# Edits to a minibinder against a DinB family protein

The starting design is an 85-residue helical minibinder whose second and third helices lie against the target, a DinB family protein from the FCB group. All structures and binding effects here are computed, not observed.

Target: MTASTVGSDFQYLFDRDLGRLAEELEAYPDDAEIWRVAGSIKNSAGTLALHMVGNLMHFVGAVLGETGYVRDREAEFGDRDVPRAELLRRIGECRAVLADVLPALSDTAFREDFPGKLPAQLEGATTHRFLLHLSGHFTWHLGQVDYHRRLLVEG

Starting design: DEVEEEILELFEKFVEAVPKNPSPDAFDEERHEFLDDAYDVLYLNIDDDDEAEELFSEFLQEYREIFREMRREIAENARRSRRRR

The predicted pose of the binder on its target:
């Protein structure tokens, strides 16, 4: 089993963290609690999950893997009442896309500029550098989901 | 402040860009473009990705009801146009 390619390393990390996101969502007492917003936070765990999945489905799936996924930022931040089972199904779909796309990229592809539109602060980033950003961004939001559950729901 | 003014200017351009007799699909395309442009404005002017995402959520809530009303009227007009035929 070779774990030497950059794509396999990213696939491992995202797959691990998507699995953790699924575990977090399963730990909520019911679907409605996933969508709670309180205090100064603006985005519930449900919104964060939609955004995290949409982010990877777009940048890895659509851009790197040419899957045809069409990102809907309005839905990512605006949808409510998506059932937990559907969130889990989308997480599973995302894990499958990443497993298909990331290990198939050449090491050279990671050293080249990211082939799609990037946020302005990342202009000119290589695919490798952008995927590091995505991993950090995902982990940041995963921490927010964990504390959302522990502080607002289980509290 | 300047972010809010820039997004308002984008919204005004969006309203002007909607065709005089739009289909729901044409309206949806212009709305998507506005929201993408607003998202970019937030990321250009706000260093913290988390803060930019939260502000986008707030702006989306403000505009989403307006979009729903506009789209409903467009769909009604499309139905009336078909019945006249």
């Amino acid at each position: 089993m070779t774990a030497s390619t950059v794509g396999s390393d990213f696939q491992y990390l995202f797959d691990r963290d998507l699995g953790r996101l699924a575990e977090e969502l399963e730990a909520y007492p019911d679907d409605a609690e996933i969508w709670r917003v309180a205090g100064s936070i603006k985005n519930s765990a449900g919104t964060l999950a939609l955004h995290m999945v949409g982010n990877l489905m777009h940048f890895v799936g659509a851009v790197l893997g040419e899957t045809g996924y069409v990102r809907d930022r309005e839905a990512e931040f605006g949808d409510r009442d998506v059932p937990r089972a559907e969130l889990l199904r989308r997480i599973g779909e995302c894990r499958a896309v990443l497993a298909d796309v990331l290990p198939a990229l050449s090491d050279t592809a990671f050293r080249e500029d990211f082939p799609g539109k990037l946020p302005a602060q990342l202009e000119g980033a290589t695919t490798h550098r952008f995927l590091l950003h995505l991993s950090g961004h995902f982990t940041w939001h995963l921490g927010q989901v964990d504390y959302h559950r522990r502080l607002l729901v289980e509290g | 402040d300047e972010v809010e003014e820039e997004i308002l200017e984008l919204f005004e351009k969006f309203v002007e860009a909607v065709p005089k007799n739009p289909s729901p699909d044409a309206f949806d395309e212009e709305r998507h473009e506005f929201l993408d442009d607003a998202y970019d404005v937030l990321y250009l002017n706000i260093d913290d990705d988390d803060e930019a995402e939260e502000l986008f959520s707030e702006f989306l809530q403000e505009y989403r009801e307006i979009f729903r009303e506009m789209r409903r009227e467009i769909a009604e007009n499309a139905r009336r146009s078909r019945r006249r035929r």

Each design edits the best sequence so far, called the parent sequence.

## Glutamate 58 to leucine, glutamine 61 to glutamate

Binder Glu58 forms a salt bridge with target Lys42, while Gln61 grazes target Phe77, Gly78 and Arg80. The variant is a weaker predicted binder than the parent sequence and is dropped. Leu58 packs against Lys42 but cannot pair with its charge, a possible cause, although Glu61, which only brushes Arg80, may contribute.

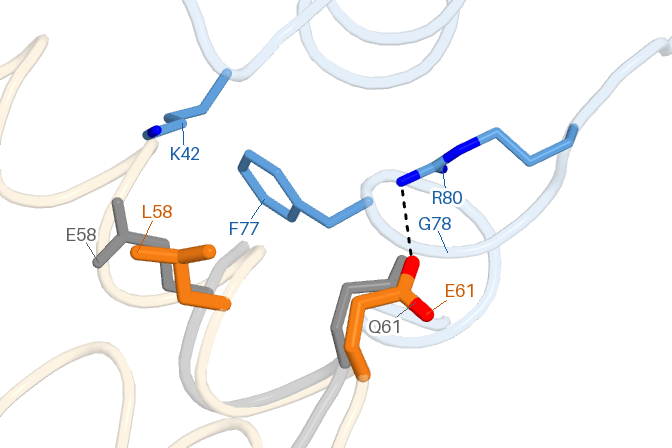
Glutamate 58 to leucine and glutamine 61 to glutamate (old side chains gray, new orange), with target Lys42 and Arg80 (blue). Throughout, dashed lines are the polar contacts of just the one model drawn; the text follows the consensus of the predictions, so the two can differ.

## Leucine 60 to valine

Binder Leu60 rests on target Glu74 and Phe77. Valine here is a predicted improvement and is carried forward. It keeps both contacts, and binder Arg31 and His32 now reach target Asp72. The shorter side chain may let the helices settle more favorably.

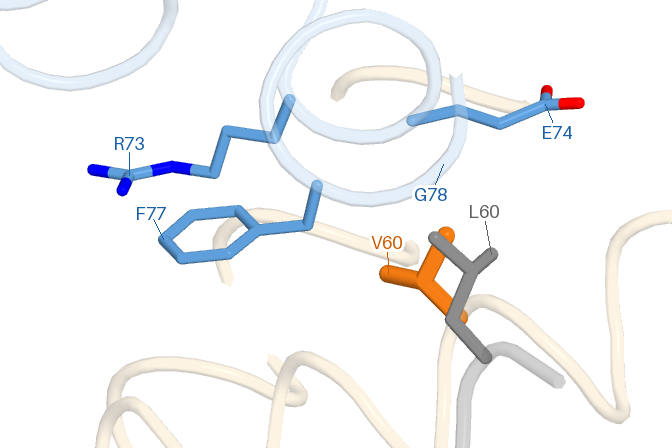
Leucine 60 to valine, with target Glu74 and Phe77.

## Arginine 31 to lysine, glutamate 54 to asparagine

Binder Arg31 pairs with target Asp72 and Glu74, and Glu54 lies against target Lys42. These edits presumably make the binder inferior to the parent sequence, which stays. Asn54 adds a hydrogen bond to target Asn43, but Lys31 holds only Glu74. Arginine's broader charged group may span the two acids better.

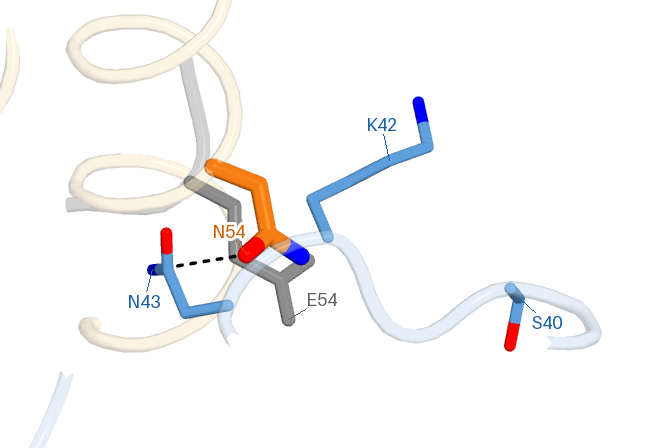
Glutamate 54 to asparagine, with target Lys42 and Asn43.

## Arginine 31 to leucine, glutamate 53 to isoleucine, serine 57 to histidine, arginine 64 to lysine

Binder Arg31 and Arg64 pair with target acids, Glu53 hydrogen-bonds to target His51, His137 and His141, and Ser57 bonds to target Asn43. With these edits, predicted binding weakens sharply, and the design is dropped. No reliable binding arrangement emerges. Lost polar partnerships are a plausible cause, but no single edit can be blamed.

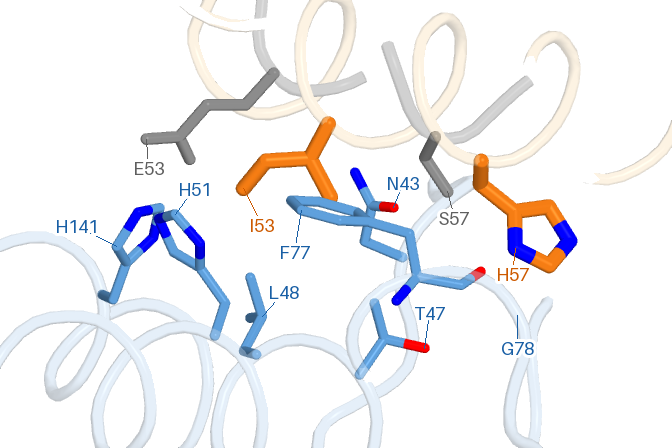
Glutamate 53 to isoleucine and serine 57 to histidine, with target Asn43, His51 and His141.

## Tyrosine 43 to arginine, glutamate 53 to tyrosine

Binder Tyr43 touches target Gln121, and Glu53 engages the target histidines. According to the prediction, this variant binds far worse, so the parent sequence stays. Its placement on the target is again uncertain. Both severe losses remove Glu53, suggesting that the histidines favor a carboxylate.

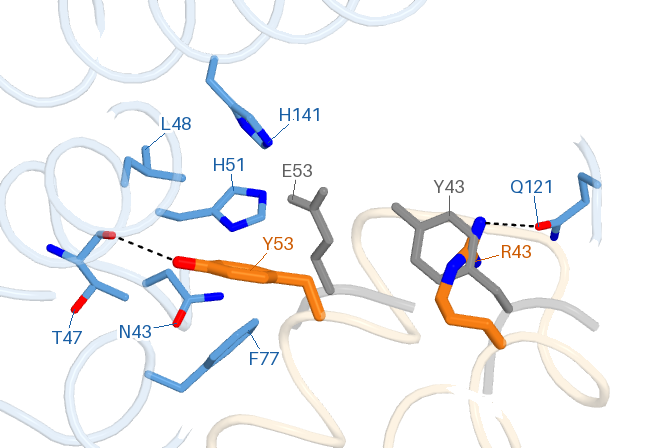
Tyrosine 43 to arginine and glutamate 53 to tyrosine, with target His51, Gln121 and His141.

## Aspartate 40 to phenylalanine, tyrosine 43 to leucine, glutamine 61 to alanine, phenylalanine 67 to valine

Binder Asp40 skims target Lys117, Pro119 and Ala120. Tyr43 meets target Gln121, Gln61 bonds to target Phe77's backbone, and Phe67 touches target Glu74. So edited, the binder is expected to bind less strongly and is set aside. Phe40 and Leu43 pack against Pro119, but Ala61 and Val67 lose contact and binder Glu53 releases target His137. These losses may outweigh the new packing.

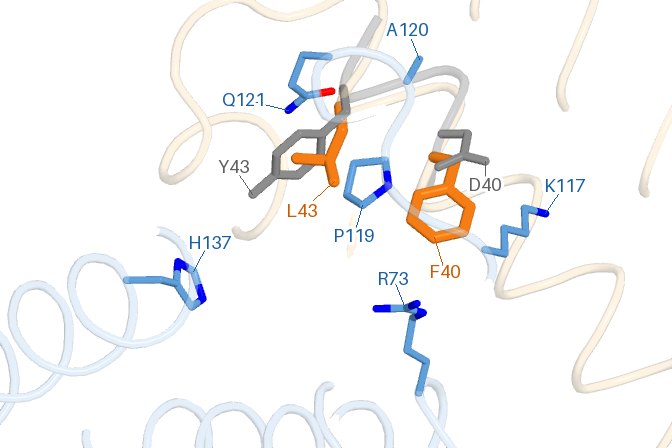
Aspartate 40 to phenylalanine and tyrosine 43 to leucine, with target Lys117, Pro119 and Gln121.

## Aspartate 36 to glutamine, phenylalanine 56 to methionine

Binder Asp36 forms a salt bridge with target Arg73, and Phe56 lies against Arg73 and target Phe77. The variant is a weaker modelled binder and is not kept. Gln36 offers Arg73 only a neutral hydrogen bond, while Met56 keeps its neighbors but lacks a flat ring. Either difference could matter.

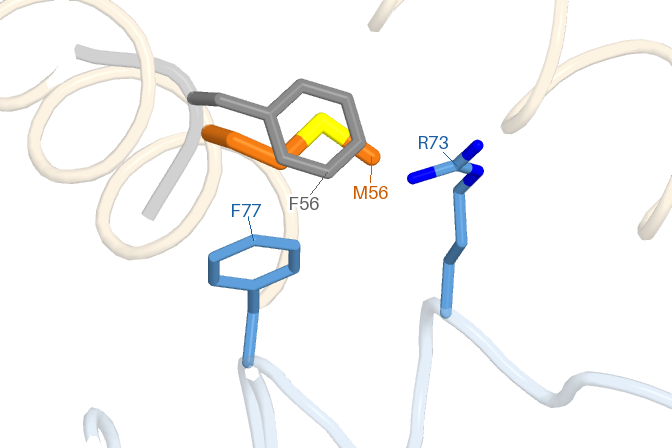
Phenylalanine 56 to methionine, with target Arg73 and Phe77.

## Leucine 35 to phenylalanine, tyrosine 43 to leucine

Binder Leu35 sits on target Glu74, and Tyr43 on target Gln121. Together the edits are a predicted improvement, and both enter the parent sequence. The new side chains keep the same partners while some contacts elsewhere disappear, so the contacts do not explain the gain.

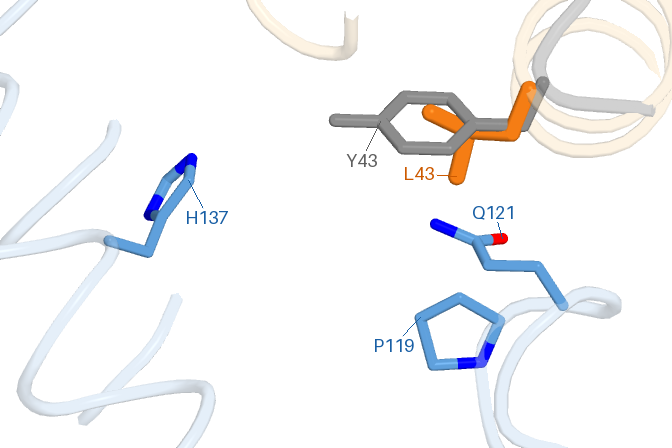
Tyrosine 43 to leucine, with target Pro119 and Gln121.

## Histidine 32 to tyrosine, glutamate 33 to alanine, tyrosine 39 to phenylalanine, aspartate 49 to glutamate

Binder His32 touches target Asp72, Glu33 has no stable partner, Tyr39 contacts target Arg73 and Phe77, and Asp49 grazes target Gln121 and His133. The edits presumably make the binder superior to the parent sequence, and all are adopted. Tyr32 extends to target Val70, Ala33 stays free, and Phe39 keeps Arg73. Glu49 hydrogen-bonds to His133 and packs against target His137. Longer reach at 32 and 49 may help, though neither is tested alone.

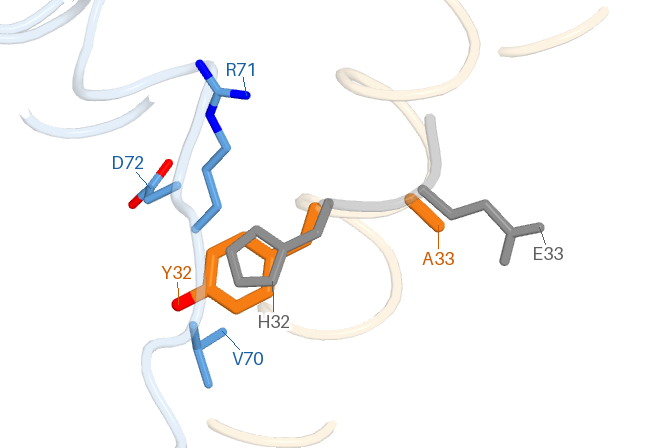
Histidine 32 to tyrosine and glutamate 33 to alanine, with target Val70 and Asp72.

## Glutamate 54 to asparagine

Binder Glu54 lies against target Lys42. With asparagine, predicted binding holds steady, and the parent sequence stays. Asn54 keeps that contact and bonds to target Asn43. This neutrality points to lysine 31 as the likelier cause of their earlier joint loss, though the parent sequence has since changed.

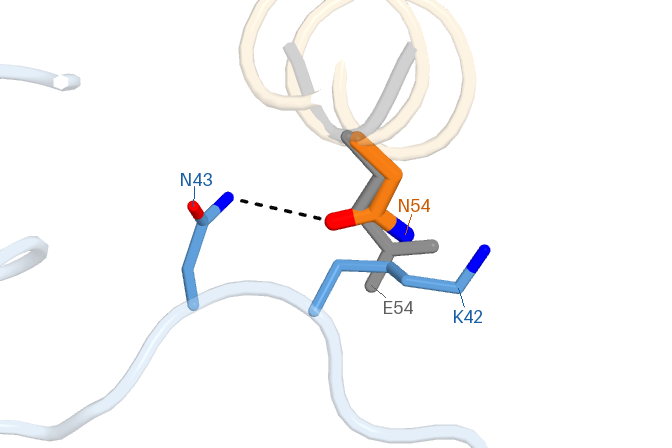
Glutamate 54 to asparagine, with target Lys42 and Asn43.

## Leucine 8 to aspartate, proline 19 to alanine

Binder Leu8, in the first helix, and Pro19, in a loop, have no lasting target contact. According to the prediction, the variant binds about as well as the parent sequence, which is retained. Neither replacement engages the target, probably explaining the indifference.

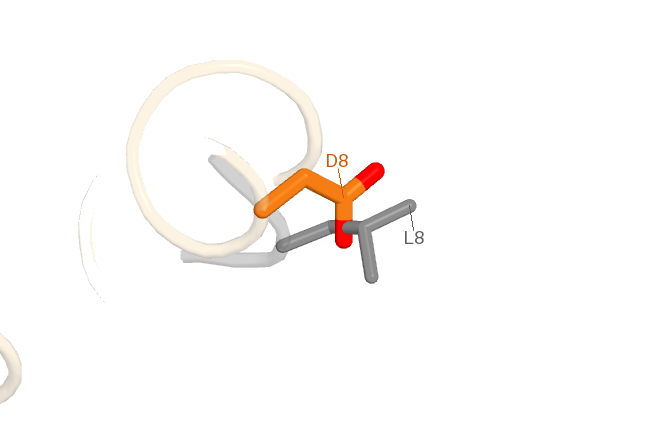
Leucine 8 to aspartate, with no target residue close enough to draw.

## Phenylalanine 35 to leucine, aspartate 40 to tyrosine, glutamate 53 to tyrosine, phenylalanine 56 to tyrosine

Binder Phe35 touches target Glu74, Asp40 pairs with target Lys117, Glu53 bonds to the target histidines, and Phe56 contacts target Arg73 and Phe77. This design is expected to bind far less strongly and is discarded. Leu35 and Tyr56 keep their partners, and Tyr40 bonds to Arg73. Tyr53 packs against the histidines without hydrogen-bonding, while binder Glu49 loses target His133 and His137. Packing apparently cannot replace this polar network.

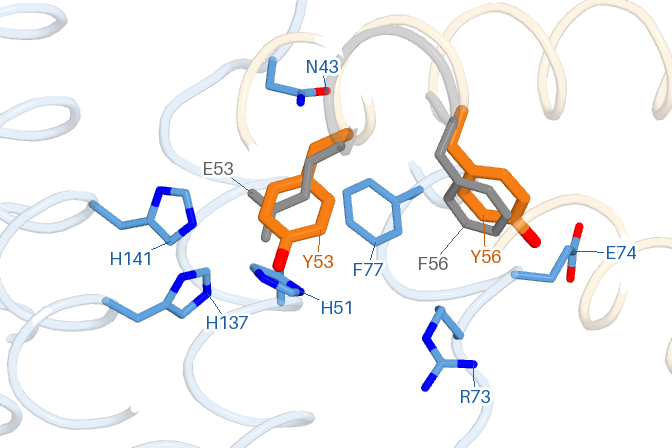
Glutamate 53 to tyrosine and phenylalanine 56 to tyrosine, with target His51, Phe77, His137 and His141.

## Phenylalanine 39 to glutamine, aspartate 50 to threonine, glutamate 54 to threonine, arginine 64 to threonine

Binder Phe39 meets target Arg73, Asp50 bonds to target Gln144, and Glu54 touches target Lys42. Arg64 pairs with target Glu74 and Asp79 and bonds to target Gly78's backbone. The variant is a much weaker predicted binder and is dropped. Gln39 bonds to Arg73, Thr50 switches to target Trp140, and Thr54 stays on Lys42. Short, uncharged Thr64 merely grazes Glu74, making it the leading suspect.

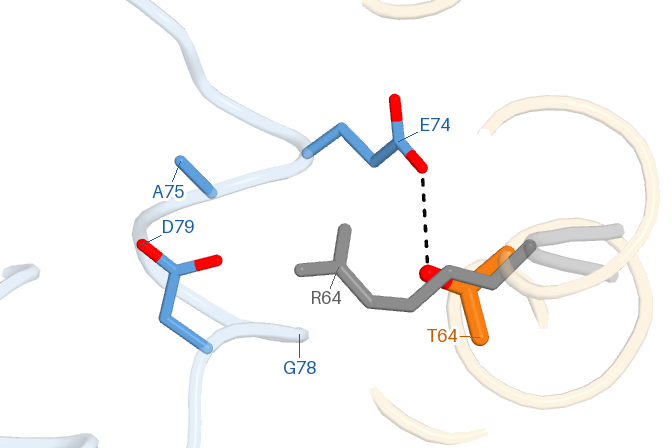
Arginine 64 to threonine, with target Glu74, Gly78 and Asp79.

## Leucine 44 to alanine, glutamate 69 to alanine

Binder Leu44 touches target Ala120, while Glu69 has no regular partner. The pair is a neutral change for predicted binding and is not adopted. Neither alanine holds the target, so the Ala120 contact appears dispensable.

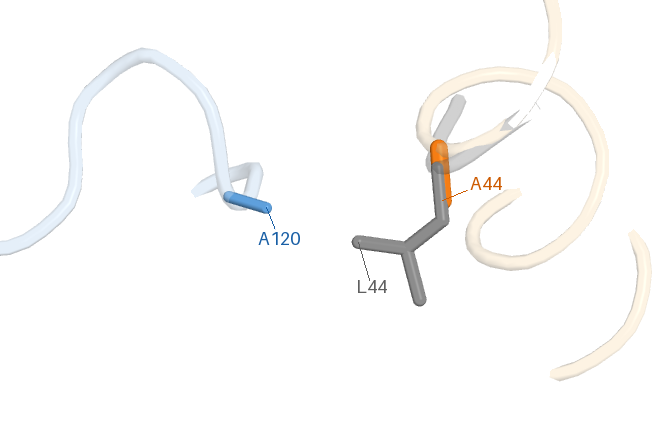
Leucine 44 to alanine, with target Ala120.

## Aspartate 40 to tyrosine, glutamate 58 to aspartate

Binder Asp40 and Glu58 form salt bridges with target Lys117 and Lys42, respectively. The edits presumably leave the binder on par with the parent sequence, which stays. Asp58 preserves its bridge, and Tyr40 packs against Lys117 and target Pro119, perhaps offsetting the lost charge pair.

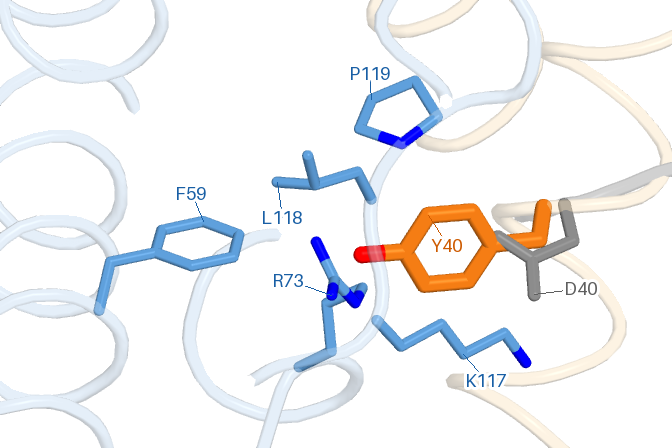
Aspartate 40 to tyrosine, with target Lys117 and Pro119.

## Glutamine 61 to methionine

Binder Gln61 brushes target Phe77, Gly78 and Arg80. With methionine, modelled binding is essentially unchanged, and the parent sequence stays. Met61 packs against Gly78, apparently too peripheral a contact to matter.

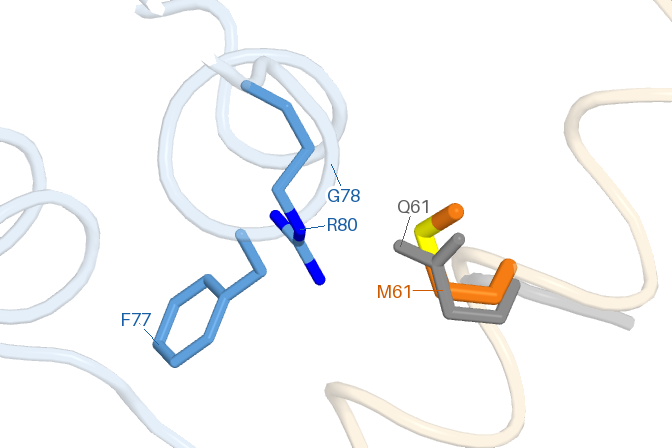
Glutamine 61 to methionine, with target Phe77, Gly78 and Arg80.

## What the target favors

The best design carries Tyr32, Ala33, Phe35, Phe39, Leu43, Glu49 and Val60. It is predicted to bind far better than the starting design, with a confidently modelled interface.

Final design: DEVEEEILELFEKFVEAVPKNPSPDAFDEERYAFFDDAFDVLLLNIDDEDEAEELFSEFVQEYREIFREMRREIAENARRSRRRR

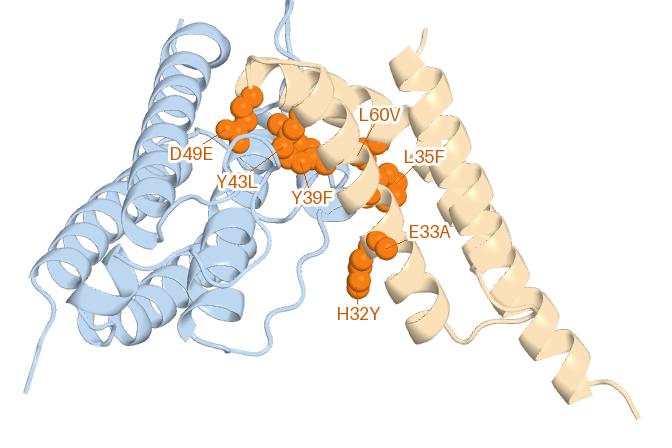
The final complex, with the target pale blue, the binder pale orange and side chains that differ from the start as orange spheres.

The predictions chiefly favor glutamate at binder position 53, facing target His51, His137 and His141, with Glu49 reaching target His133 nearby. They also favor arginines at binder positions 31 and 64 for target Asp72, Glu74 and Asp79, and acids at 36 and 58 for target Arg73 and Lys42. Between these charges, binder aromatics at 32, 35, 39 and 56 and a compact valine at 60 cover the target surface from Val70 to Phe77. Of these preferences, only valine 60 is tested in isolation.

Binder positions 40, 44, 54 and 61 appear tolerant. The predictions argue against hydrophobic or aromatic replacements for Glu53, shortening either arginine, and removing the acids at 36 and 58.